Interviewer: The target is an archaeal putative zinc ribbon domain-containing protein: MEGNPCESCNRPMHSEKNHGGGFAGNPYCDFCTDGDGNLNSFEEIRKGMVDFAVSRDDIGTREAQEVANQHLRKMPAWRHLYEAE

The starting binder is an antibody Fv: VH: EVQLQESGPSLVKPSQTLSLTCSVTGDSSKSGNRSWIRKFPGNKLEYMGYIDKHGFTFYHPSLKSRISITRDTSKNQHYLQLSSVTTEDTATYYCANGSERYWGEGTLVTVSA VL: DIVLTQSPATLSVTPGDSVSLSCRASQSVSVYVHWYQQKSHESPRLLIKYADSLISGIPSRFSGSGSGTDFTLSINSVETEDFGMYFCQQRLGFTETFGGGTKLEIK

Predicted complex (target, then binder):
């Protein structure tokens, strides 16, 4: 009933189609994966989140990048990339 | 200064289509998203959906079968059509820009027989 | 949908009091929370974006904090023009959602 959050972006996955590749066992959502359900690269995910925020929220790229990094550093898929800094 | 204004009928009969127009003035700087939000009696706000500068739309899943959002960029207007309305669609309807910093004044639409 | 629960539903205060309004999300929304004020017969007014960034033109007595699931809007020394409804909103999910609101009213 309640969807599991995507381990890449934290968006809820309420149905099979919300999961990457349409596979309910996939911990990543369809927006974070390619057509086969494989997780996109970190840079692709971050760019997508930045572009979405710029387009929807009418904010500058620098602010969008800051917000995206603040979010992604807490995601299971990506937090290890921020720990190396 | 950016201003948005809703227009359309204030009374709609059940089963008819509610149609509203949002007119935007004072904004020549961005072709951002345009959205519709409604507020029910009892202060419950519901996001209805948006349309982007290319015409791509997103609709709230509960409305997907009944809603259409369109735009005319040359007139700086966007439009809401909600079909098969019931009394449960009685609400104040707002239009907004993509960031939702700028909202229209709102228009009360009552659905009643 | 991501559910936002605001508390209290009503907060009665005297001008000059300082208050905190709570918004709690059903799952983490990171910092993707905005706060709105809506007075009677007015449209919503954006106060805070991204949990803590004050909108230009909003008095500095308003502030926001929080990340993840728990968010707070604070008003330091409430003024008479501050009475009205306050809504939180999340913009992380594809479907944006609003909290049920907190009514700030004069005691």
């Amino acid at each position: 009933m309640e969807g599991n959050p995507c381990e890449s972006c934290n968006r809820p996955m309420h149905s099979e189609k919300n999961h990457g590749g349409g596979f309910a066992g996939n911990p990543y959502c369809d927006f974070c994966t390619d057509g086969d359900g494989n997780l996109n690269s970190f840079e692709e995910i971050r760019k997508g989140m930045v572009d979405f925020a710029v387009s929807r929220d009418d904010i500058g790229t620098r602010e969008a990048q800051e917000v995206a990094n603040q979010h992604l550093r807490k995601m299971p898929a990506w937090r290890h990339l921020y720990e190396a800094e | 200064e950016v201003q948005l204004q809703e227009s359309g009928p204030s009374l709609v009969k059940p089963s008819q289509t509610l149609s509203l127009t949002c007119s935007v003035t004072g904004d020549s700087s961005k072709s951002g998203n345009r959205s519709w939000i409604r507020k029910f009696p009892g202060n419950k706000l519901e996001y209805m959906g948006y349309i982007d500068k290319h015409g791509f739309t997103f609709y709230h899943p509960s409305l997907k079968s009944r809603i259409s959002i369109t735009r005319d960029t040359s007139k700086n207007q966007h439009y809401l059509q909600l079909s098969s309305v019931t009394t449960e669609d009685t609400a104040t309807y707002y239009c907004a820009n993509g960031s939702e910093r700028y909202w229209g004044e709102g228009t009360l639409v009552t659905v009643s027989a | 949908d991501i559910v936002l629960t605001q508390s209290p539903a009503t907060l009665s205060v005297t001008p000059g009091d300082s208050v905190s309004l709570s918004c709690r999300a059903s799952q983490s929304v990171s910092v993707y929370v905005h706060w709105y004020q809506q007075k009677s017969h007015e449209s919503p007014r954006l106060l805070i974006k991204y949990a803590d960034s004050l909108i230009s033109g909003i008095p500095s007595r308003f502030s926001g904090s929080g990340s993840g699931t728990d968010f707070t809007l604070s008003i330091n020394s409430v003024e008479t023009e501050d009475f009205g409804m306050y809504f939180c909103q999340q913009r992380l999910g594809f479907t944006e959602t609003f909290g049920g609101g907190t009514k700030l009213e004069i005691k």

What does the site look like?

Designer: It combines a strand bearing Asn10, Arg11 and Pro12 with helices bearing Arg56, Asp57, Val67, Gln70 and His71. Antibody residues are labelled heavy or light and numbered sequentially along each chain; unlabelled residues are the target's. All structures and binding changes here are computed, not measured in a lab.

Interviewer: What happens with light Tyr32Phe and light Arg91Ser together?

Designer: The CDR-L1 tyrosine rests against Val67 and His71. The CDR-L3 arginine forms a salt bridge with Asp57 and a backbone hydrogen bond to Arg56. This candidate ranks far worse than the parent, meaning the best design so far, and is dropped. It has no reliable pose. Losing the hydroxyl, the charge or both could be responsible.

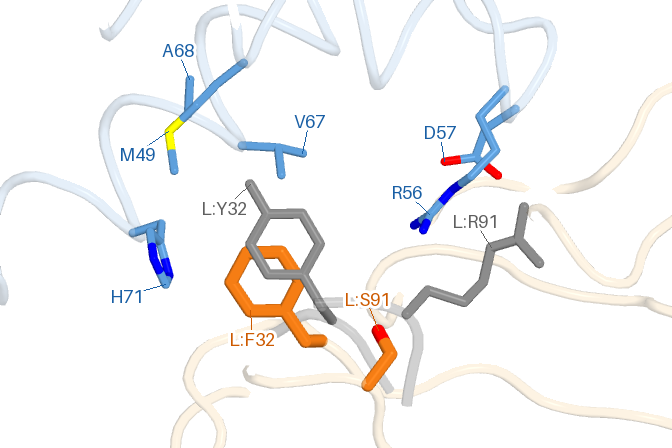
Light Tyr32Phe and Arg91Ser with target Arg56, Asp57, Val67 and His71, old side chains in gray, new in orange and target residues in blue. Only one of the repeated predictions is pictured each time, with dashes for its possible hydrogen bonds; the text goes by what most predictions agree on, which may be fewer bonds.

Interviewer: And light Tyr50His?

Designer: This CDR-L2 tyrosine hydrogen-bonds to Asp57 and lies against Ile59 and Val67. The mutation is predicted to be damaging. Placement becomes uncertain, perhaps because the shorter histidine cannot reach the acid while covering the hydrophobic pair.

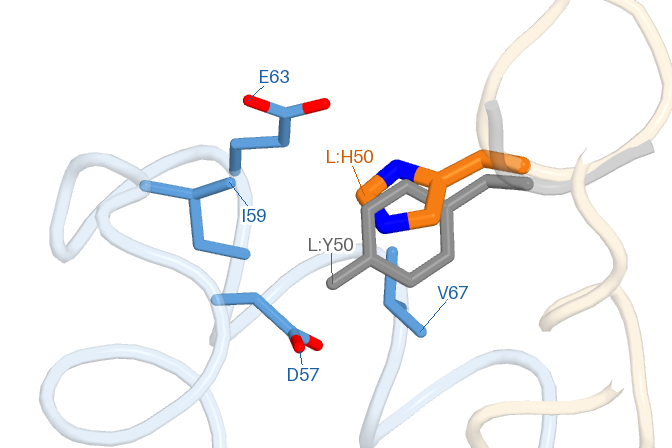
Light Tyr50His, overlaid on the parent's pose, with target Asp57, Ile59 and Val67.

Interviewer: What about heavy Gly98Val?

Designer: The glycine, in CDR-H3, only grazes Arg56 and Asp57. Valine ranks worse. No dependable pose emerges; the loop may need glycine's small size or flexibility.

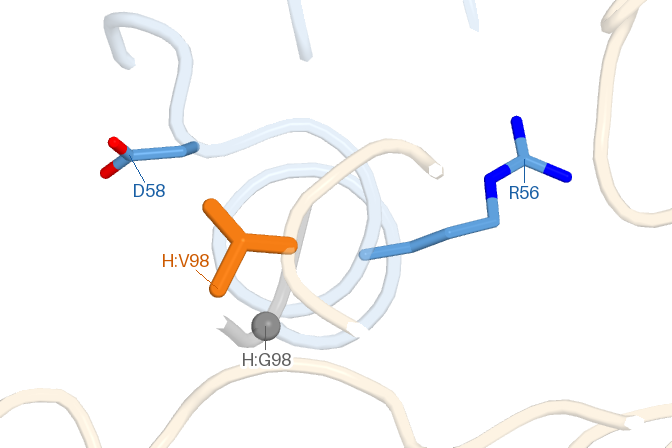
Heavy Gly98Val with target Arg56 and Asp58.

Interviewer: How do light Gly93Leu and light Phe94Glu fare?

Designer: In CDR-L3, the glycine brushes Arg56, while the phenylalanine leans on Arg11 and Phe31. The pair is predicted to be advantageous and joins the parent. Leucine packs against Arg11 and hydrogen-bonds through its backbone to Arg56, and glutamate forms a salt bridge with Arg11, although light Ile2 loses Pro12. Arginine's greasy stem and charged tip plausibly suit this pairing, but neither mutation can be credited alone.

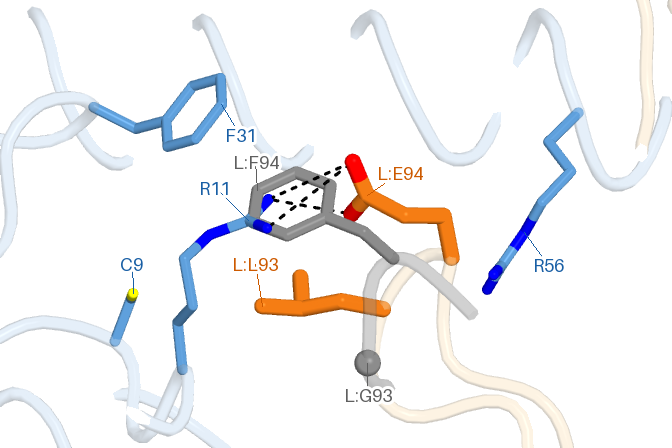
Light Gly93Leu and Phe94Glu with target Arg11, Phe31 and Arg56.

Interviewer: What does light Tyr32Asn do?

Designer: It removes the ring lying on Val67 and His71, and the candidate ranks far worse. The complex is not placed confidently. A small polar amide probably cannot replace that broad packing surface.

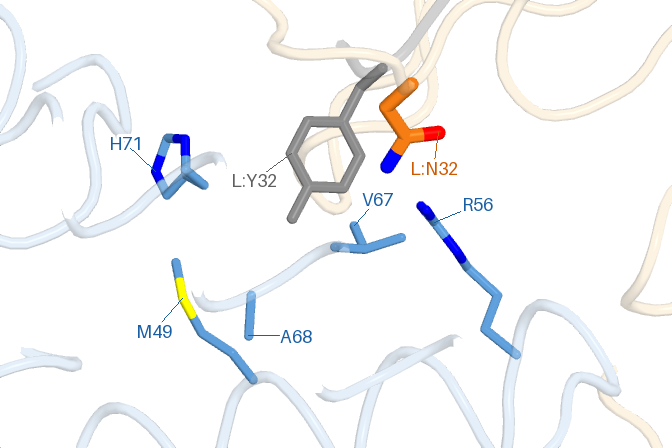
Light Tyr32Asn with target Val67, Ala68 and His71.

Interviewer: And next door, light Val31Pro?

Designer: In the current parent, the valine only skims Val67 and Gln70. Proline ranks far better and is kept. It nestles against Gln70 and His71, and light Tyr32 gains a hydrogen bond to His71, while light Ser30 loses His71 and light Ser67 loses Lys74. Proline's restricted backbone may hold the loop so that both rings fit the helix.

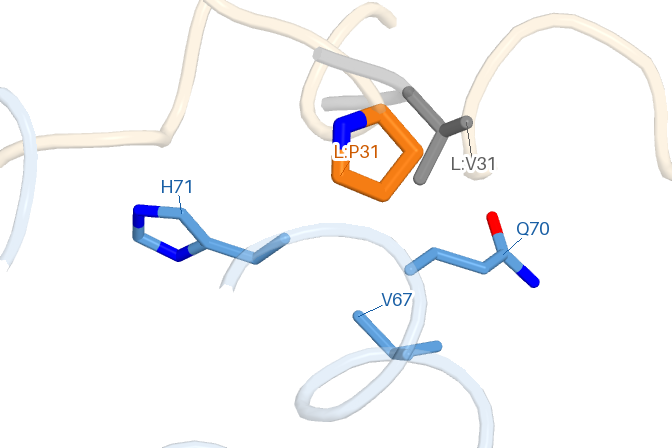
Light Val31Pro with target Val67, Gln70 and His71.

Interviewer: What about heavy Ser99Asp with light Tyr50Phe?

Designer: The CDR-H3 serine touches Asp57 and shares a backbone hydrogen bond with Arg56. The tyrosine still bonds to Asp57 and covers Ile59 and Val67. Together the mutations are predicted to be severely damaging, leaving no trustworthy pose. Asp57 would lose a hydrogen-bond donor and gain a negative neighbour, and either might matter.

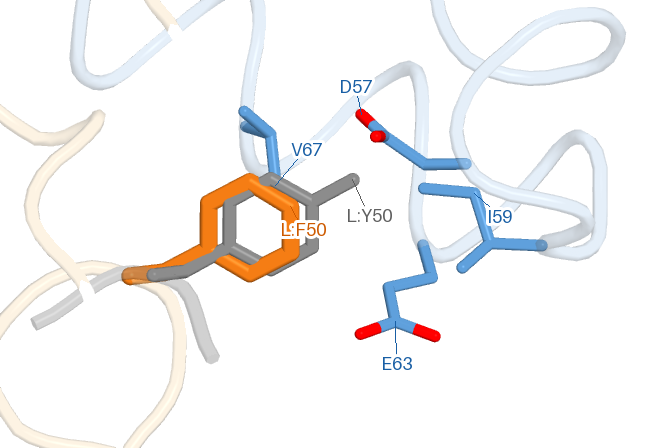
Light Tyr50Phe with target Asp57, Ile59 and Val67.

Interviewer: How does light Tyr32Lys compare?

Designer: The tyrosine now hydrogen-bonds to His71 besides packing against it and Val67. Lysine ranks far worse, with its placement unresolved. A flexible, charged chain is presumably a poor substitute for a flat ring.

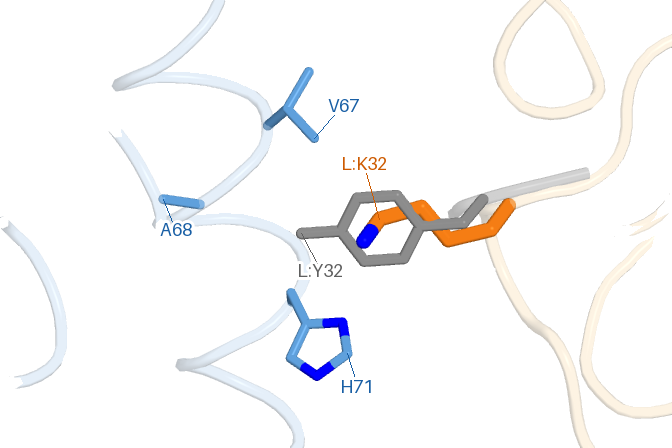
Light Tyr32Lys with target Val67, Ala68 and His71.

Interviewer: And light Ser30Lys with light Tyr50Phe?

Designer: The CDR-L1 serine hardly reaches His71, while the tyrosine meets Asp57, Ile59 and Val67. This candidate ranks far worse and lacks a reliable pose. Suspicion falls on the hydroxyl missing from both light Phe50 candidates, though that mutation never appears alone.

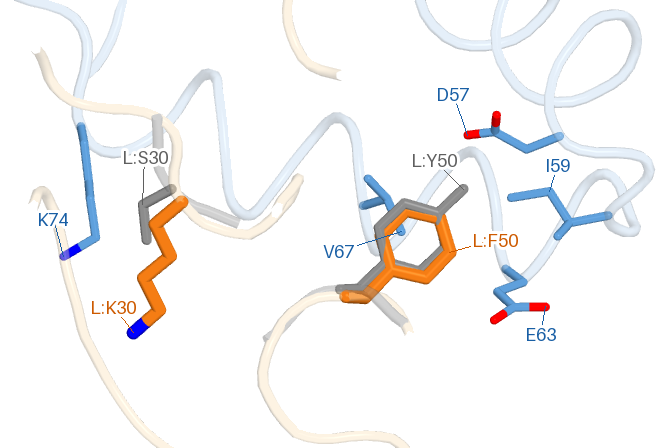
Light Ser30Lys and Tyr50Phe, overlaid on the parent's pose, with target Asp57, Val67 and Lys74.

Interviewer: What comes of heavy Asn33Asp, heavy Gly98Ile and light Pro31Val?

Designer: The CDR-H1 asparagine brushes Ser55 and Arg56, the glycine brushes Arg56, and the proline sits on Gln70 and His71. The trio is predicted to be strongly damaging. Aspartate finds no steady contact, isoleucine meets Arg56, and valine keeps only Gln70. Despite some contacts gained elsewhere, light Tyr32 loses its His71 hydrogen bond and light Glu94 its salt bridge, which may explain the drop.

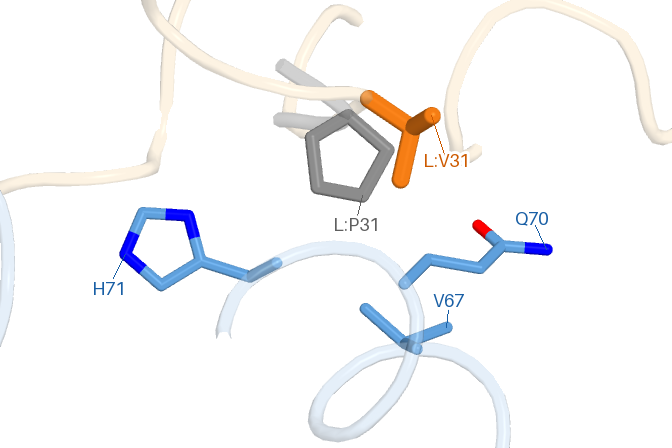
Light Pro31Val with target Val67, Gln70 and His71.

Interviewer: And light Pro31Thr alone?

Designer: It replaces the same ring on Gln70 and His71, and ranks far worse. Threonine hydrogen-bonds to Gln70, and light Ser30 and light Leu92 now touch His71, but the hydrogen bond from light Tyr32 disappears again. That supports the idea that proline positions its neighbour.

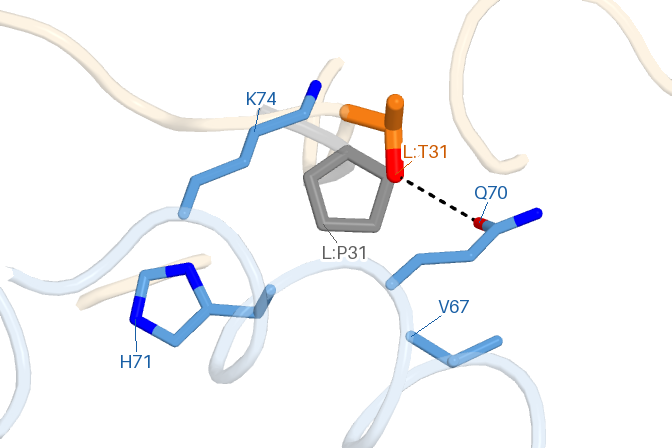
Light Pro31Thr with target Gln70, His71 and Lys74.

Interviewer: What about light Glu96Ile?

Designer: This CDR-L3 glutamate makes only glancing contact with Arg56. Isoleucine ranks better and is carried forward. Its own contact is just as faint, so that does not explain the gain. Elsewhere, heavy Tyr50 meets Arg56, light Ile2 regains Pro12 and light Leu93 trades Pro12 for Cys9, while heavy Ser99 loses its backbone bond. The benefit may be indirect.

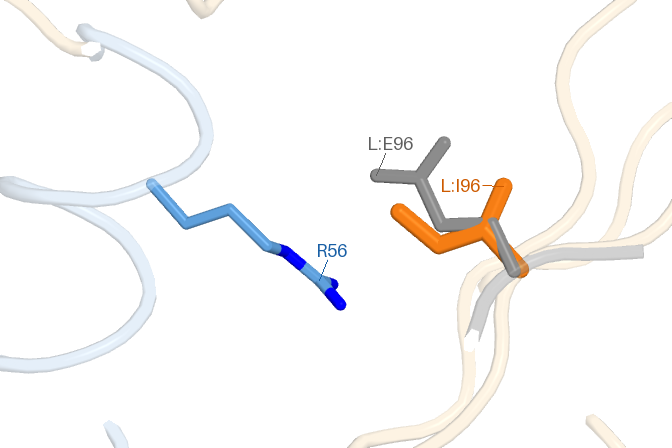
Light Glu96Ile with target Arg56.

Interviewer: How about heavy Asn33Ser, heavy Ser99Asp and light Leu93Val?

Designer: The asparagine now bonds to Ser55's backbone and touches Arg56, and the serine touches Asp57. The leucine contacts Cys9, Arg11 and Phe52, with a backbone bond to Arg56. The combination is predicted to be advantageous and becomes the parent. Heavy Ser33 hydrogen-bonds to Arg56's backbone and, through its own, to Asp58. Heavy Asp99 scarcely engages, and light Val93 keeps Arg11 and Arg56. Heavy Asp52 also bonds to Ser55, and heavy Gly98 to Asp58. This richer network probably helps, though no single mutation is isolated.

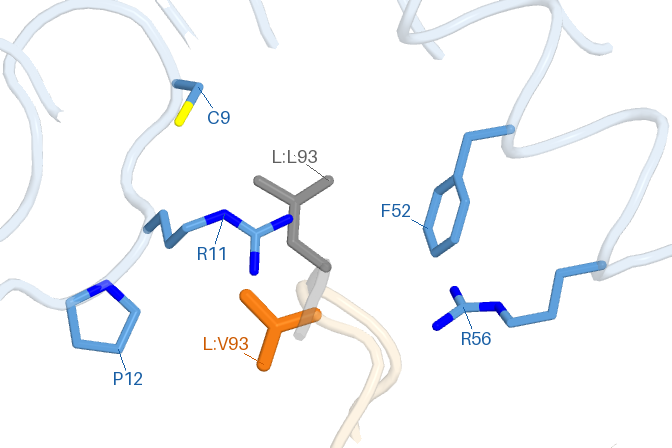
Light Leu93Val with target Cys9, Arg11, Phe52 and Arg56.

Interviewer: What happens with heavy Gly32Leu, light Pro31Leu and light Tyr32Val?

Designer: The CDR-H1 glycine grazes Asp58, while the proline and tyrosine cover Val67, Gln70 and His71. The candidate ranks worse. Both leucines keep their predecessors' contacts, but valine hardly reaches His71. Both backbone bonds to Asp58 vanish, though heavy Lys53 gains Val54 and Ser55. Losing the aromatic ring is a likely contributor.

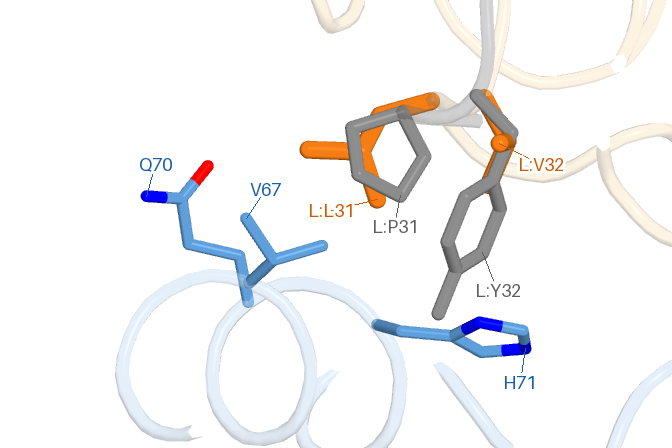
Light Pro31Leu and Tyr32Val with target Val67, Gln70 and His71.

Interviewer: And light Leu92Ser?

Designer: This CDR-L3 leucine rests on Asn10. Serine is predicted to be highly damaging. It merely skims His71, and light Val93 shifts from Arg11 to Pro12. Leucine's bulk may both fill space and position the loop.

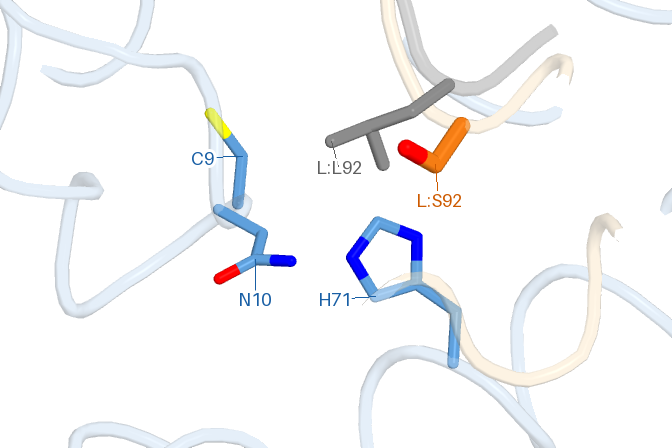
Light Leu92Ser with target Cys9, Asn10 and His71.

Interviewer: Which design ranks best overall?

Designer: The one carrying heavy Asn33Ser and Ser99Asp with light Val31Pro, Gly93Val, Phe94Glu and Glu96Ile. It ranks far better than the start, with a confidently predicted interface: VH: EVQLQESGPSLVKPSQTLSLTCSVTGDSSKSGSRSWIRKFPGNKLEYMGYIDKHGFTFYHPSLKSRISITRDTSKNQHYLQLSSVTTEDTATYYCANGDERYWGEGTLVTVSA VL: DIVLTQSPATLSVTPGDSVSLSCRASQSVSPYVHWYQQKSHESPRLLIKYADSLISGIPSRFSGSGSGTDFTLSINSVETEDFGMYFCQQRLVETITFGGGTKLEIK

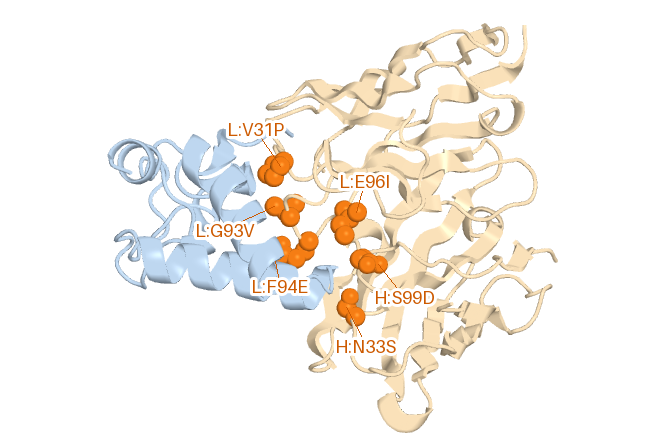
The final complex, target pale blue and binder pale orange, with side chains that differ from the start as orange spheres.

Interviewer: So what does this target want from a binder?

Designer: The predictions favor rings against the Val67 to His71 helix: light Pro31, light Tyr32 and light Tyr50, which also hydrogen-bonds to Asp57. Along the strand, they favor bulky light Leu92 at Asn10, and a hydrophobic residue at light 93 paired with acidic light Glu94 at Arg11. Light Arg91 and light Lys49 supply salt bridges to Asp57 and Glu63, though neither is tested alone. Around Arg56, the predictions favor nonpolar light Ile96, small heavy Gly98 and, within its combination, hydrogen-bonding heavy Ser33. They disfavor replacing either light-chain tyrosine or the proline, putting serine at light 92, or adding branched bulk at heavy 98.